The target is FlhE, a flagellar protein from Enterobacteriaceae. The site is a surface formed mostly by β-strands, with a few loop residues, and the binder is a 114-residue nanobody. All structures here are models, and every effect on binding is a computed estimate that has not been tested in the lab.

Target sequence: MKRKSILLALSGLMFISSSAFATGGTSVGSMLAPSISVKNQWYNKAFPVTAGTPSTGKVGMVYYTWTYSYYPAGMQVYLCYNSGNTCMDVSNARSGNVDFTPYNIAPNQPISLYARVNGTGKMLTANGQSSQVIVNYTFNQ

Starting nanobody: QVQLVESGGGLVQAGGSLRLSCAASGSISSNNFMGWYRQAPGKQRELVAAILSDRFIVYADSVKGRFTLSRDNAKNTVYLQMNSLKPEDTAVYYCNVASTPSYWGQGTQVTVSS

This is the structural model for those sequences.
């Protein structure tokens, strides 16, 4: 007569629902664009970053406007990260969008407007006016 | 000084519609984005829709085709028509004017029940 011991190993069936969701977020920045008074000189200014924007994640699409009192021939405008080392040329459209996704920029980093007027001689000052960025980003958690 | 007053939030069943309004008091430049952002509990605030002009309207991918942003420049008012609402649209919706300084409304709750 053989007794069979039944070992009920109920190692818990844990439903582990750990999913990493990409969460969308937005930082909005507004400023007066940097005024331009001397040709062939770069002027730059950083947009403010929305308080509470995370240090982790990635910047994606950036929507922008930039505005001056007038638009001299030879005007160049860029939106840049990394102190001017990662730039998108926005000279040909005073409003639009640019995609920073490939550059892996942390969302809390400020985007800056860089502007120059090519040429020689004196110019009338182009006064910076209200300019904006809408920075979309994703982050996990 | 600009104040933004939102209206039109509320409780709606999934598949329903709501229309949000945001009226701005004071002078708003036509070269400033105006629009809507939302924040669900435990999430970051995200863009829903922003308008610079009738020909420059930005939508979040999650709302494109369901939401329509429009503006009445004479009234300094933007309208968000929200159709085919889903439970994931549940959030506080904030009106924004992206000026210097930026202005935000107090928020209006939108709750979409299944």
């Amino acid at each position: 007569m053989k007794r069979k011991s039944i070992l009920l190993a109920l190692s818990g069936l844990m439903f582990i629902s750990s999913s990493a969701f990409a969460t969308g977020g937005t930082s909005v920045g507004s400023m007066l664009a940097p005024s331009i008074s001397v040709k062939n000189q770069w002027y730059n200014k950083a947009f403010p970053v929305t308080a509470g924007t995370p240090s982790t994640g990635k910047v994606g699409m950036v929507y922008y406007t930039w505005t001056y009192s007038y638009y001299p021939a030879g005007m160049q405008v860029y939106l840049c990260y990394n102190s001017g080392n990662t730039c998108m040329d926005v000279s040909n459209a005073r409003s639009g969008n640019v995609d920073f996704t490939p550059y892996n920029i942390a969302p809390n980093q400020p985007i800056s407007l860089y502007a120059r007027v090519n040429g020689t001689g004196k110019m009338l000052t182009a006064n910076g006016q209200s300019s904006q960025v809408i920075v979309n980003y994703t982050f996990n958690q | 000084q600009v104040q933004l007053v939102e209206s039109g939030g509320g409780l709606v069943q999934a598949g329903g519609s709501l229309r949000l309004s945001c009226a701005a008091s004071g002078s708003i430049s036509s070269n400033n984005f105006m629009g809507w952002y939302r924040q669900a509990p435990g999430k970051q605030r995200e863009l829903v829709a922003a308008i610079l002009s009738d020909r420059f309207i930005v939508y979040a991918d999650s709302v494109k085709g369901r939401f329509t942003l429009s503006r009445d420049n004479a009234k300094n008012t933007v309208y968000l028509q929200m159709n085919s609402l889903k439970p994931e649209d549940t959030a506080v919706y904030y009106c924004n004017v992206a000026s210097t300084p930026s202005y935000w409304g107090q928020g209006t709750q939108v709750t979409v029940s299944s």

Numbering runs sequentially along each chain and follows no antibody scheme. Edits are always to the nanobody, and each design is compared with the baseline, the best design up to that point.

Phe33Ile/Ser99Arg is predicted to be harmful. In the starting design, CDR1's Phe33 rests against target Thr65, Gln132 and Ile134, while the backbone of CDR3's Ser99 hydrogen-bonds to target Ser30. The edited nanobody has no reliable pose, so neither edit can be singled out.

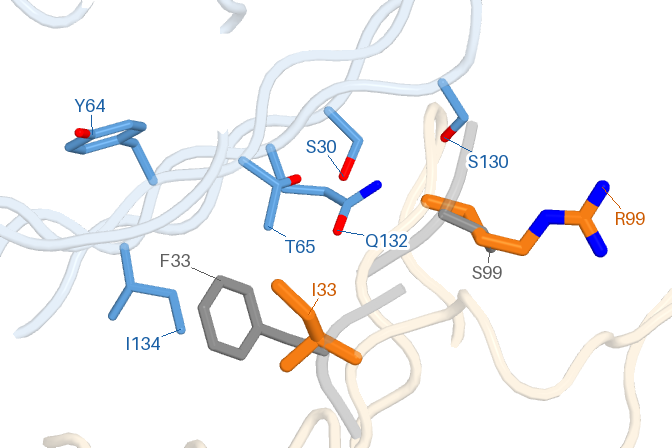
Phe33Ile/Ser99Arg overlaid on the earlier pose near target Ser30, Thr65, Gln132 and Ile134, with old side chains gray, new ones orange and target residues blue. Only one of the repeated predictions is pictured each time, with dashes for its possible hydrogen bonds; the text goes by what most predictions agree on, which may be fewer bonds.

Phe56Gln/Val58Ser ranks lower. These CDR2 positions supply nonpolar contact, Phe56 against target Ser95 and Gly96, and Val58 against target Tyr63. With both made polar, the model cannot place the binder confidently, perhaps because this patch needs hydrophobic cover.

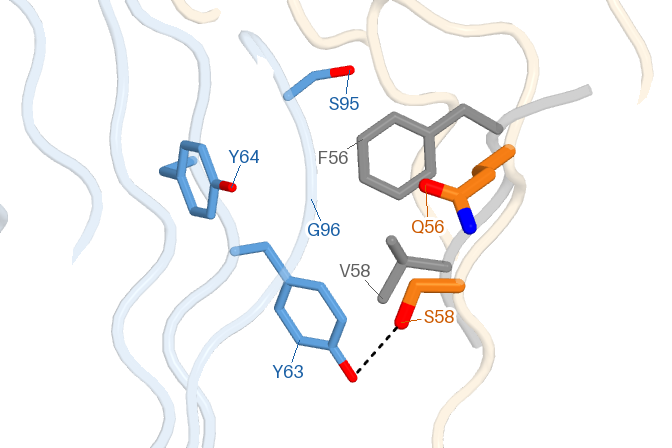
Phe56Gln/Val58Ser beside target Tyr63, Ser95 and Gly96.

Phe56Tyr/Val58Ala/Ser99Ala is predicted to be harmless, and the baseline stays. Tyr56 keeps a ring over target Ser95 and Gly96 and also reaches Asn97. Ala58 still touches target Tyr63 and adds Ile134. Ala99 retains the bond to target Ser30, which uses the backbone and needs no serine hydroxyl.

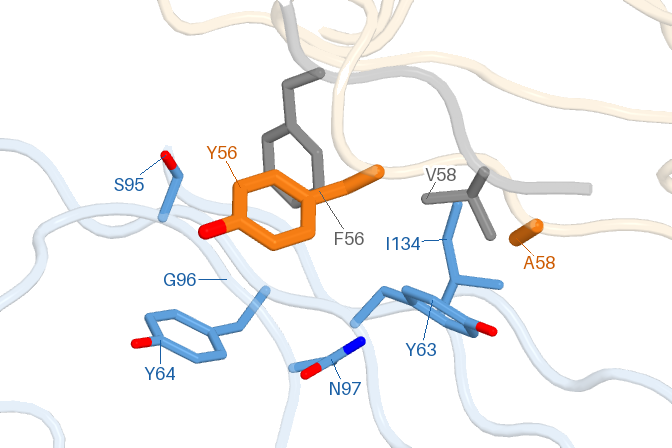
Phe56Tyr/Val58Ala beside target Tyr63, Ser95, Gly96, Asn97 and Ile134.

With Val58Glu/Ala98Gly, the design ranks lower. Val58 contacts target Tyr63, while CDR3's Ala98 sits against target Gln132 and bonds through its backbone to Ser30 and Gln132. No dependable pose emerges for the variant. A charge on a nonpolar patch could be responsible, as could a more flexible CDR3.

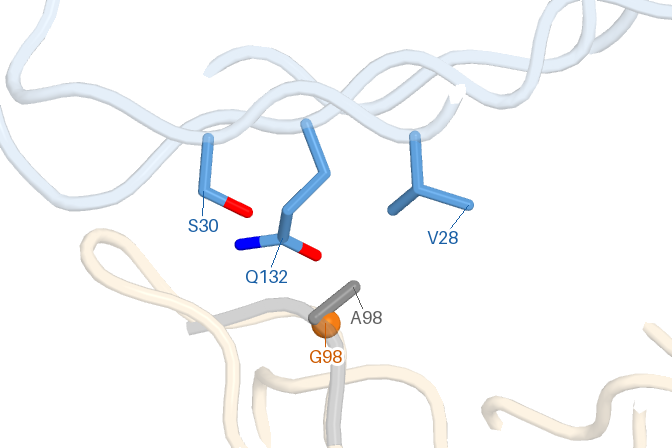
Ala98Gly laid onto the earlier pose, near target Val28, Ser30 and Gln132.

Phe33Ser/Ser53Asn/Phe56Leu is predicted to be highly advantageous and becomes the baseline. Ser33 gives up the ring's contacts with target Thr65 and Ile134 but hydrogen-bonds to Gln132. In CDR2, Ser53 had no consistent partner, whereas the longer Asn53 bonds to target Thr65. Leu56 still covers target Ser95 and Gly96.

Elsewhere, binder Gln44 gains a hydrogen bond to target Tyr137, binder Glu46 meets target Gly25, and binder Leu52 meets target Tyr64, although binder Thr100 leaves target Met31. Polar side chains may suit this polar patch better than a large ring, but the three edits share the credit.

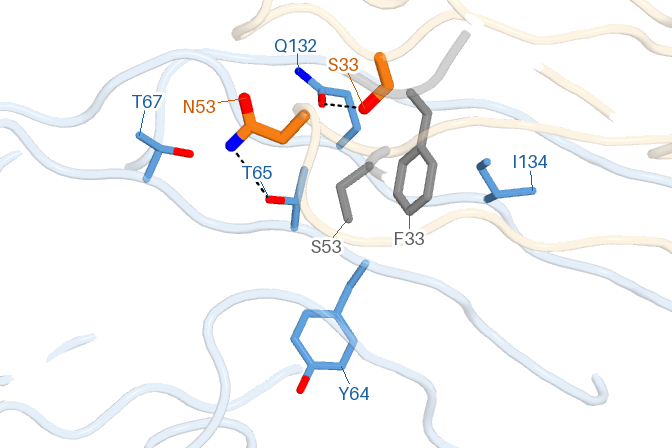
Phe33Ser/Ser53Asn near target Tyr64, Thr65, Gln132 and Ile134.

Ala50His/Leu52Phe/Ser99Glu ranks much lower. His50 presses on target Ile134, which alanine only grazed. Phe52 keeps leucine's contacts with target Tyr63, Tyr64, Thr65 and Ile134 and adds Gln132, while Glu99, like the serine, hardly reaches target Ser30. Binder Ser33 and Glu46 lose packing. Two larger CDR2 side chains may crowd the surface, so added contact need not mean a better fit.

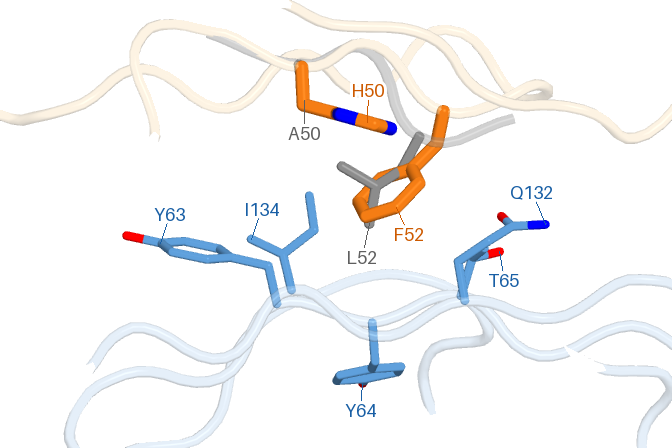
Leu52Phe and Ala50His against target Tyr63, Tyr64, Thr65, Gln132 and Ile134.

Leu56Phe/Pro101Asn is predicted to be helpful, and both edits carry forward into a new baseline. The restored Phe56 covers the same target Ser95 and Gly96 as leucine. In CDR3, Asn101 just brushes target Ser30, where proline had no stable contact.

The larger changes lie elsewhere. Binder Asn96 bonds to target Gln132, the binder's Ala98 backbone bonds to target Ser130, and framework Tyr37 reaches target Ile134. Meanwhile, binder Ser33 lets go of target Gln132, and binder Glu46 of target Gly25. Removing proline may let CDR3 settle differently, though the ring at 56 could also contribute.

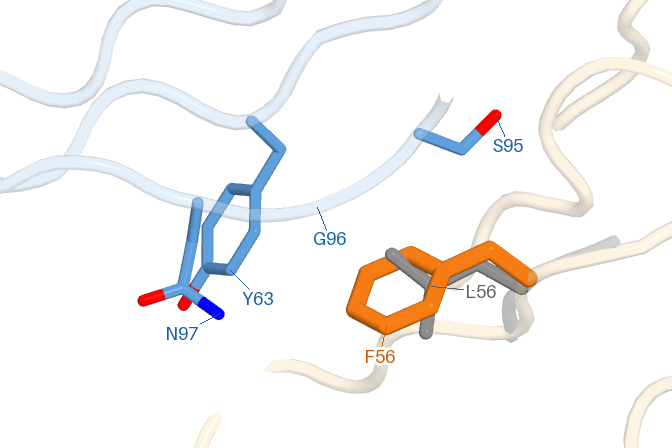
Leu56Phe beside target Tyr63, Ser95, Gly96 and Asn97.

Asn53Asp/Asn101Asp ranks about level, leaving the baseline in place. Asn53, which now packs against target Thr65, gives way to an aspartate that hydrogen-bonds to target Ser95. Asp101 only skims target Ser30 and Pro48. Both positions seem able to take a negative charge of about the same size as asparagine.

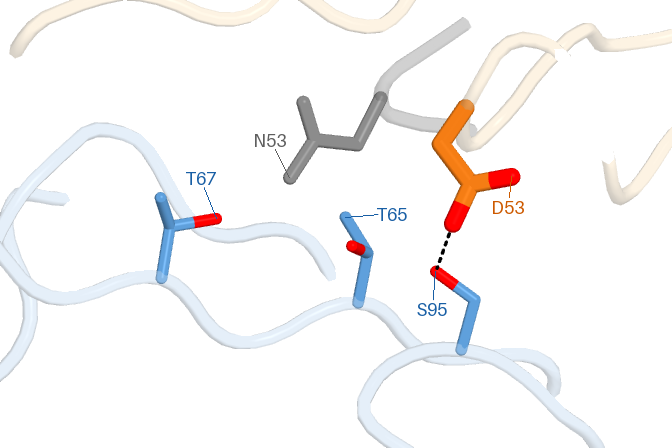
Asn53Asp near target Thr65, Thr67 and Ser95.

For Asn32Ile/Ala98Phe/Asn101Lys, the prediction is severe damage. Ala98 had its backbone bond to target Ser130 and lay against Gln132, but Phe98 lies on target Val28 instead. CDR1's Ile32 trades a faint touch on target Ser130 for one on Gln132, and Lys101 finds no lasting partner. The pose shifts, pulling framework Tyr37 off target Val28 and framework Gln44 off target Tyr137 and Phe139. A ring may not fit where alanine sat.

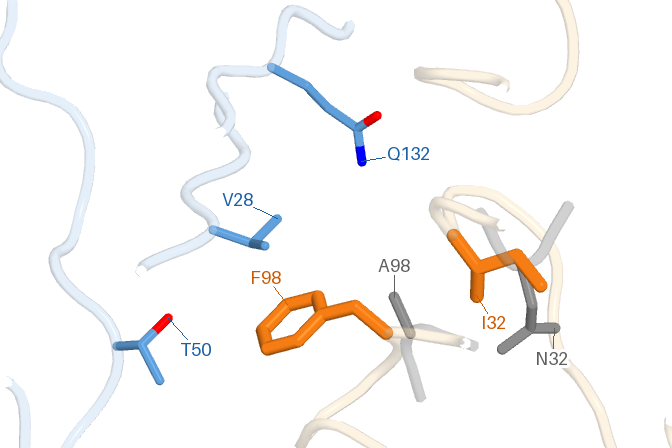
Ala98Phe and Asn32Ile near target Val28, Thr50 and Gln132, with the old binder laid onto the new pose.

Ala98Val/Asn101Asp ranks far lower. Val98 packs against target Ser30 and Gln132 but lacks alanine's backbone bond to Ser130. The hydrogen bonds from binder Asn96 to target Gln132 and from binder Ser102 to target Ser30 also vanish. Asp101 still only grazes target Ser30 and was tolerated earlier alongside Asp53, so the branched valine is the likelier cause.

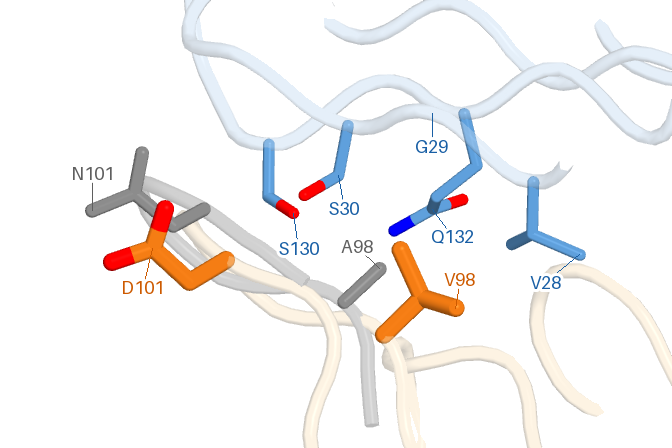
Ala98Val/Asn101Asp near target Val28, Ser30, Ser130 and Gln132.

Leu52Pro/Arg55Pro is predicted to be very harmful. Leu52 spans target Tyr63, Tyr64 and Thr65, and Arg55, also in CDR2, lies near the like-charged target Arg94. The variant yields no trustworthy pose. Proline restricts the backbone and cannot donate a backbone hydrogen bond, so two of them may distort the loop.

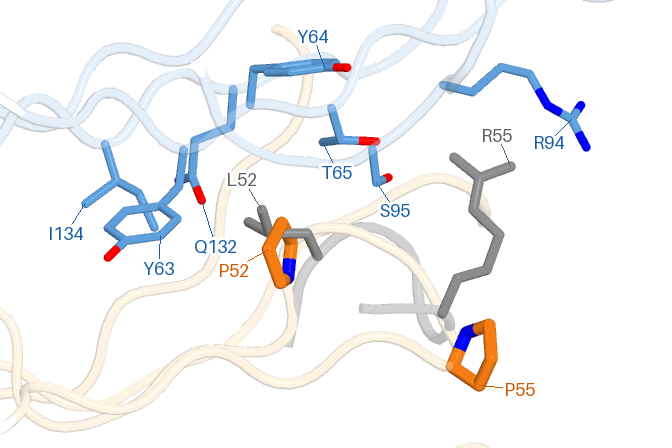
Leu52Pro/Arg55Pro overlaid on the earlier pose, near target Tyr63, Tyr64, Thr65 and Arg94.

The Arg55Gly/Asn101Pro design ranks much lower. Gly55 removes the charge near target Arg94, and neither it nor Pro101 holds a contact. Binder Ser33 and Asp54 gain hydrogen bonds, but binder Leu52 loses target Tyr63 and Tyr64, and binder Tyr37 loses target Ile134. Glycine may loosen CDR2, and the returning proline may undo the earlier gain.

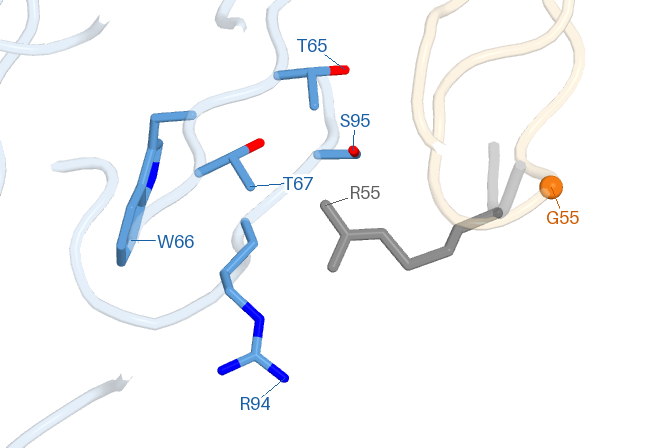
Arg55Gly near target Thr65, Trp66, Arg94 and Ser95.

Ala98Tyr/Ser102His is predicted to be strongly damaging. It puts rings in place of two small CDR3 residues, Ala98 against target Ser130 and Gln132, and Ser102, which bonds to target Ser30. The model finds no convincing placement, consistent with limited room under this loop.

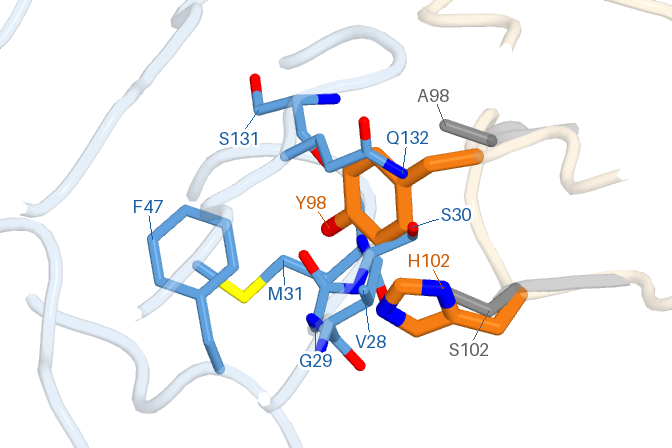
Ser102His and Ala98Tyr laid onto the earlier pose, near target Val28, Ser30 and Gln132.

Arg55Lys/Asn96Gln is predicted to be tolerated, with no change of baseline. Lys55 no longer stays near target Arg94, yet the design gains nothing evident. In CDR3, Gln96 has the same amide group as asparagine and preserves the hydrogen bond to target Gln132.

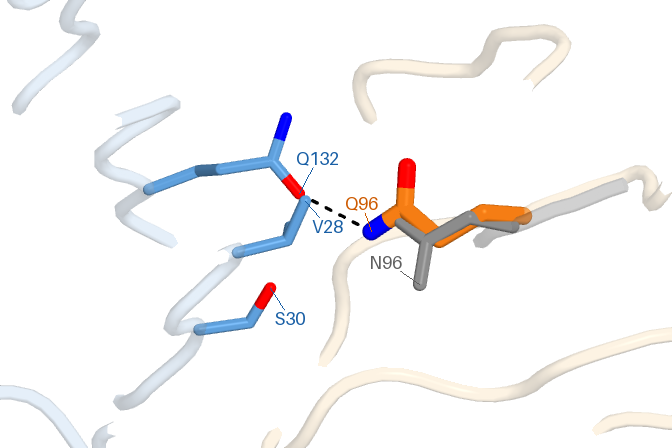
Asn96Gln beside target Val28, Ser30 and Gln132.

Leu52Phe/Val58Leu/Thr100Leu ranks far lower. Phe52 extends leucine's footprint to target Gln132 and Ile134, while Leu58 and Leu100 keep their predecessors' partners, target Tyr63 and Leu32. Binder Asn31 gains contacts, but binder Asn96 and Ala98 lose their bonds to target Gln132 and Ser130. Both designs with Phe52 fare badly, suggesting that its bulk disturbs the fit, though it never appears alone.

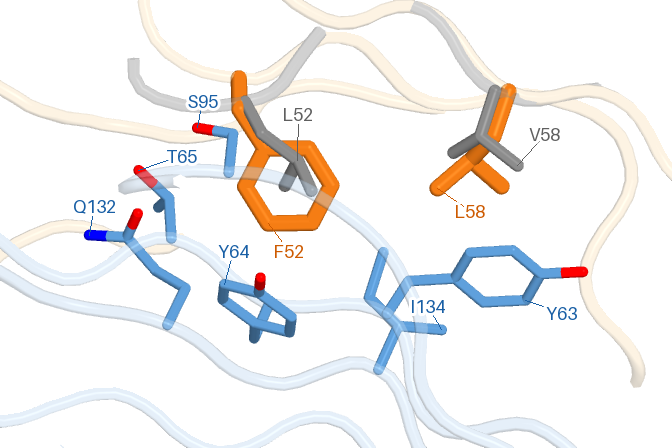
Leu52Phe/Val58Leu against target Tyr63, Tyr64, Thr65, Gln132 and Ile134.

Phe56Ala/Ser99Tyr/Thr100Arg is predicted to do major harm. Ala56 makes only glancing contact where the ring covered target Ser95 and Gly96. Tyr99 leans on target Ser30 without serine's backbone bond to Ser130, and Arg100 leaves target Leu32 to skim Thr50 and Ala51. The binder shifts and framework contacts break, plausibly through both lost CDR2 packing and added CDR3 bulk.

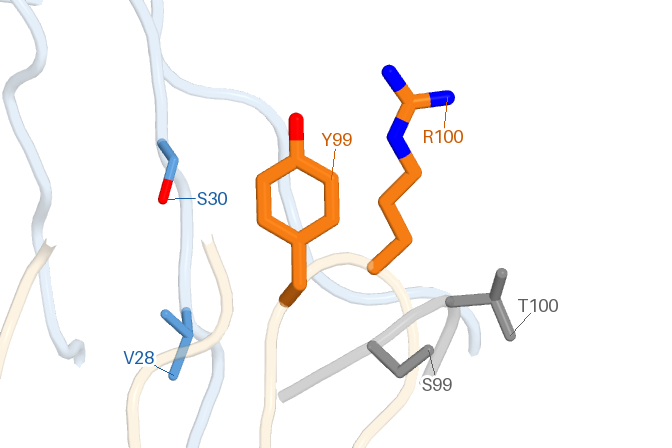
Ser99Tyr/Thr100Arg near target Val28 and Ser30, with the old binder laid onto the new pose.

The best design overall carries Phe33Ser/Ser53Asn/Pro101Asn, with position 56 back at its original phenylalanine. It ranks far above the start, and its predicted interface is confident.

Final nanobody: QVQLVESGGGLVQAGGSLRLSCAASGSISSNNSMGWYRQAPGKQRELVAAILNDRFIVYADSVKGRFTLSRDNAKNTVYLQMNSLKPEDTAVYYCNVASTNSYWGQGTQVTVSS

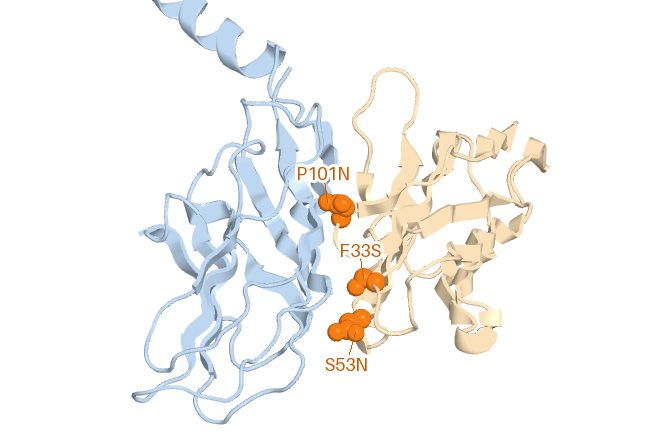
The final complex, with the target pale blue, the binder pale orange and side chains that differ from the start as orange spheres.

The predictions favor a binder that meets this target with its framework, CDR2 and CDR3. Framework Tyr37, Leu47 and Trp104 together cover target Thr26, Val28, Tyr63 and Ile134. The binder's Arg45 and Leu47 backbones bond to target Thr26, and its Gln44 meets target Tyr137 and Phe139. These positions are never edited, so their alternatives are unknown.

In CDR2, the models favor leucine at 52 across target Tyr63 to Thr65, a ring or leucine at 56 over target Ser95 and Gly96, and valine or alanine at 58. Small polar residues suit 53, as well as 33 in CDR1. In CDR3, they favor an amide at 96 for target Gln132, alanine at 98 and a small residue at 99 near target Ser130, serine at 102 for target Ser30, and asparagine or aspartate at 101.

With the caution that every edit comes in company, the predictions argue against replacing Ala98, adding bulk at 52 or 99, making 56 and 58 polar, and putting proline or glycine into CDR2.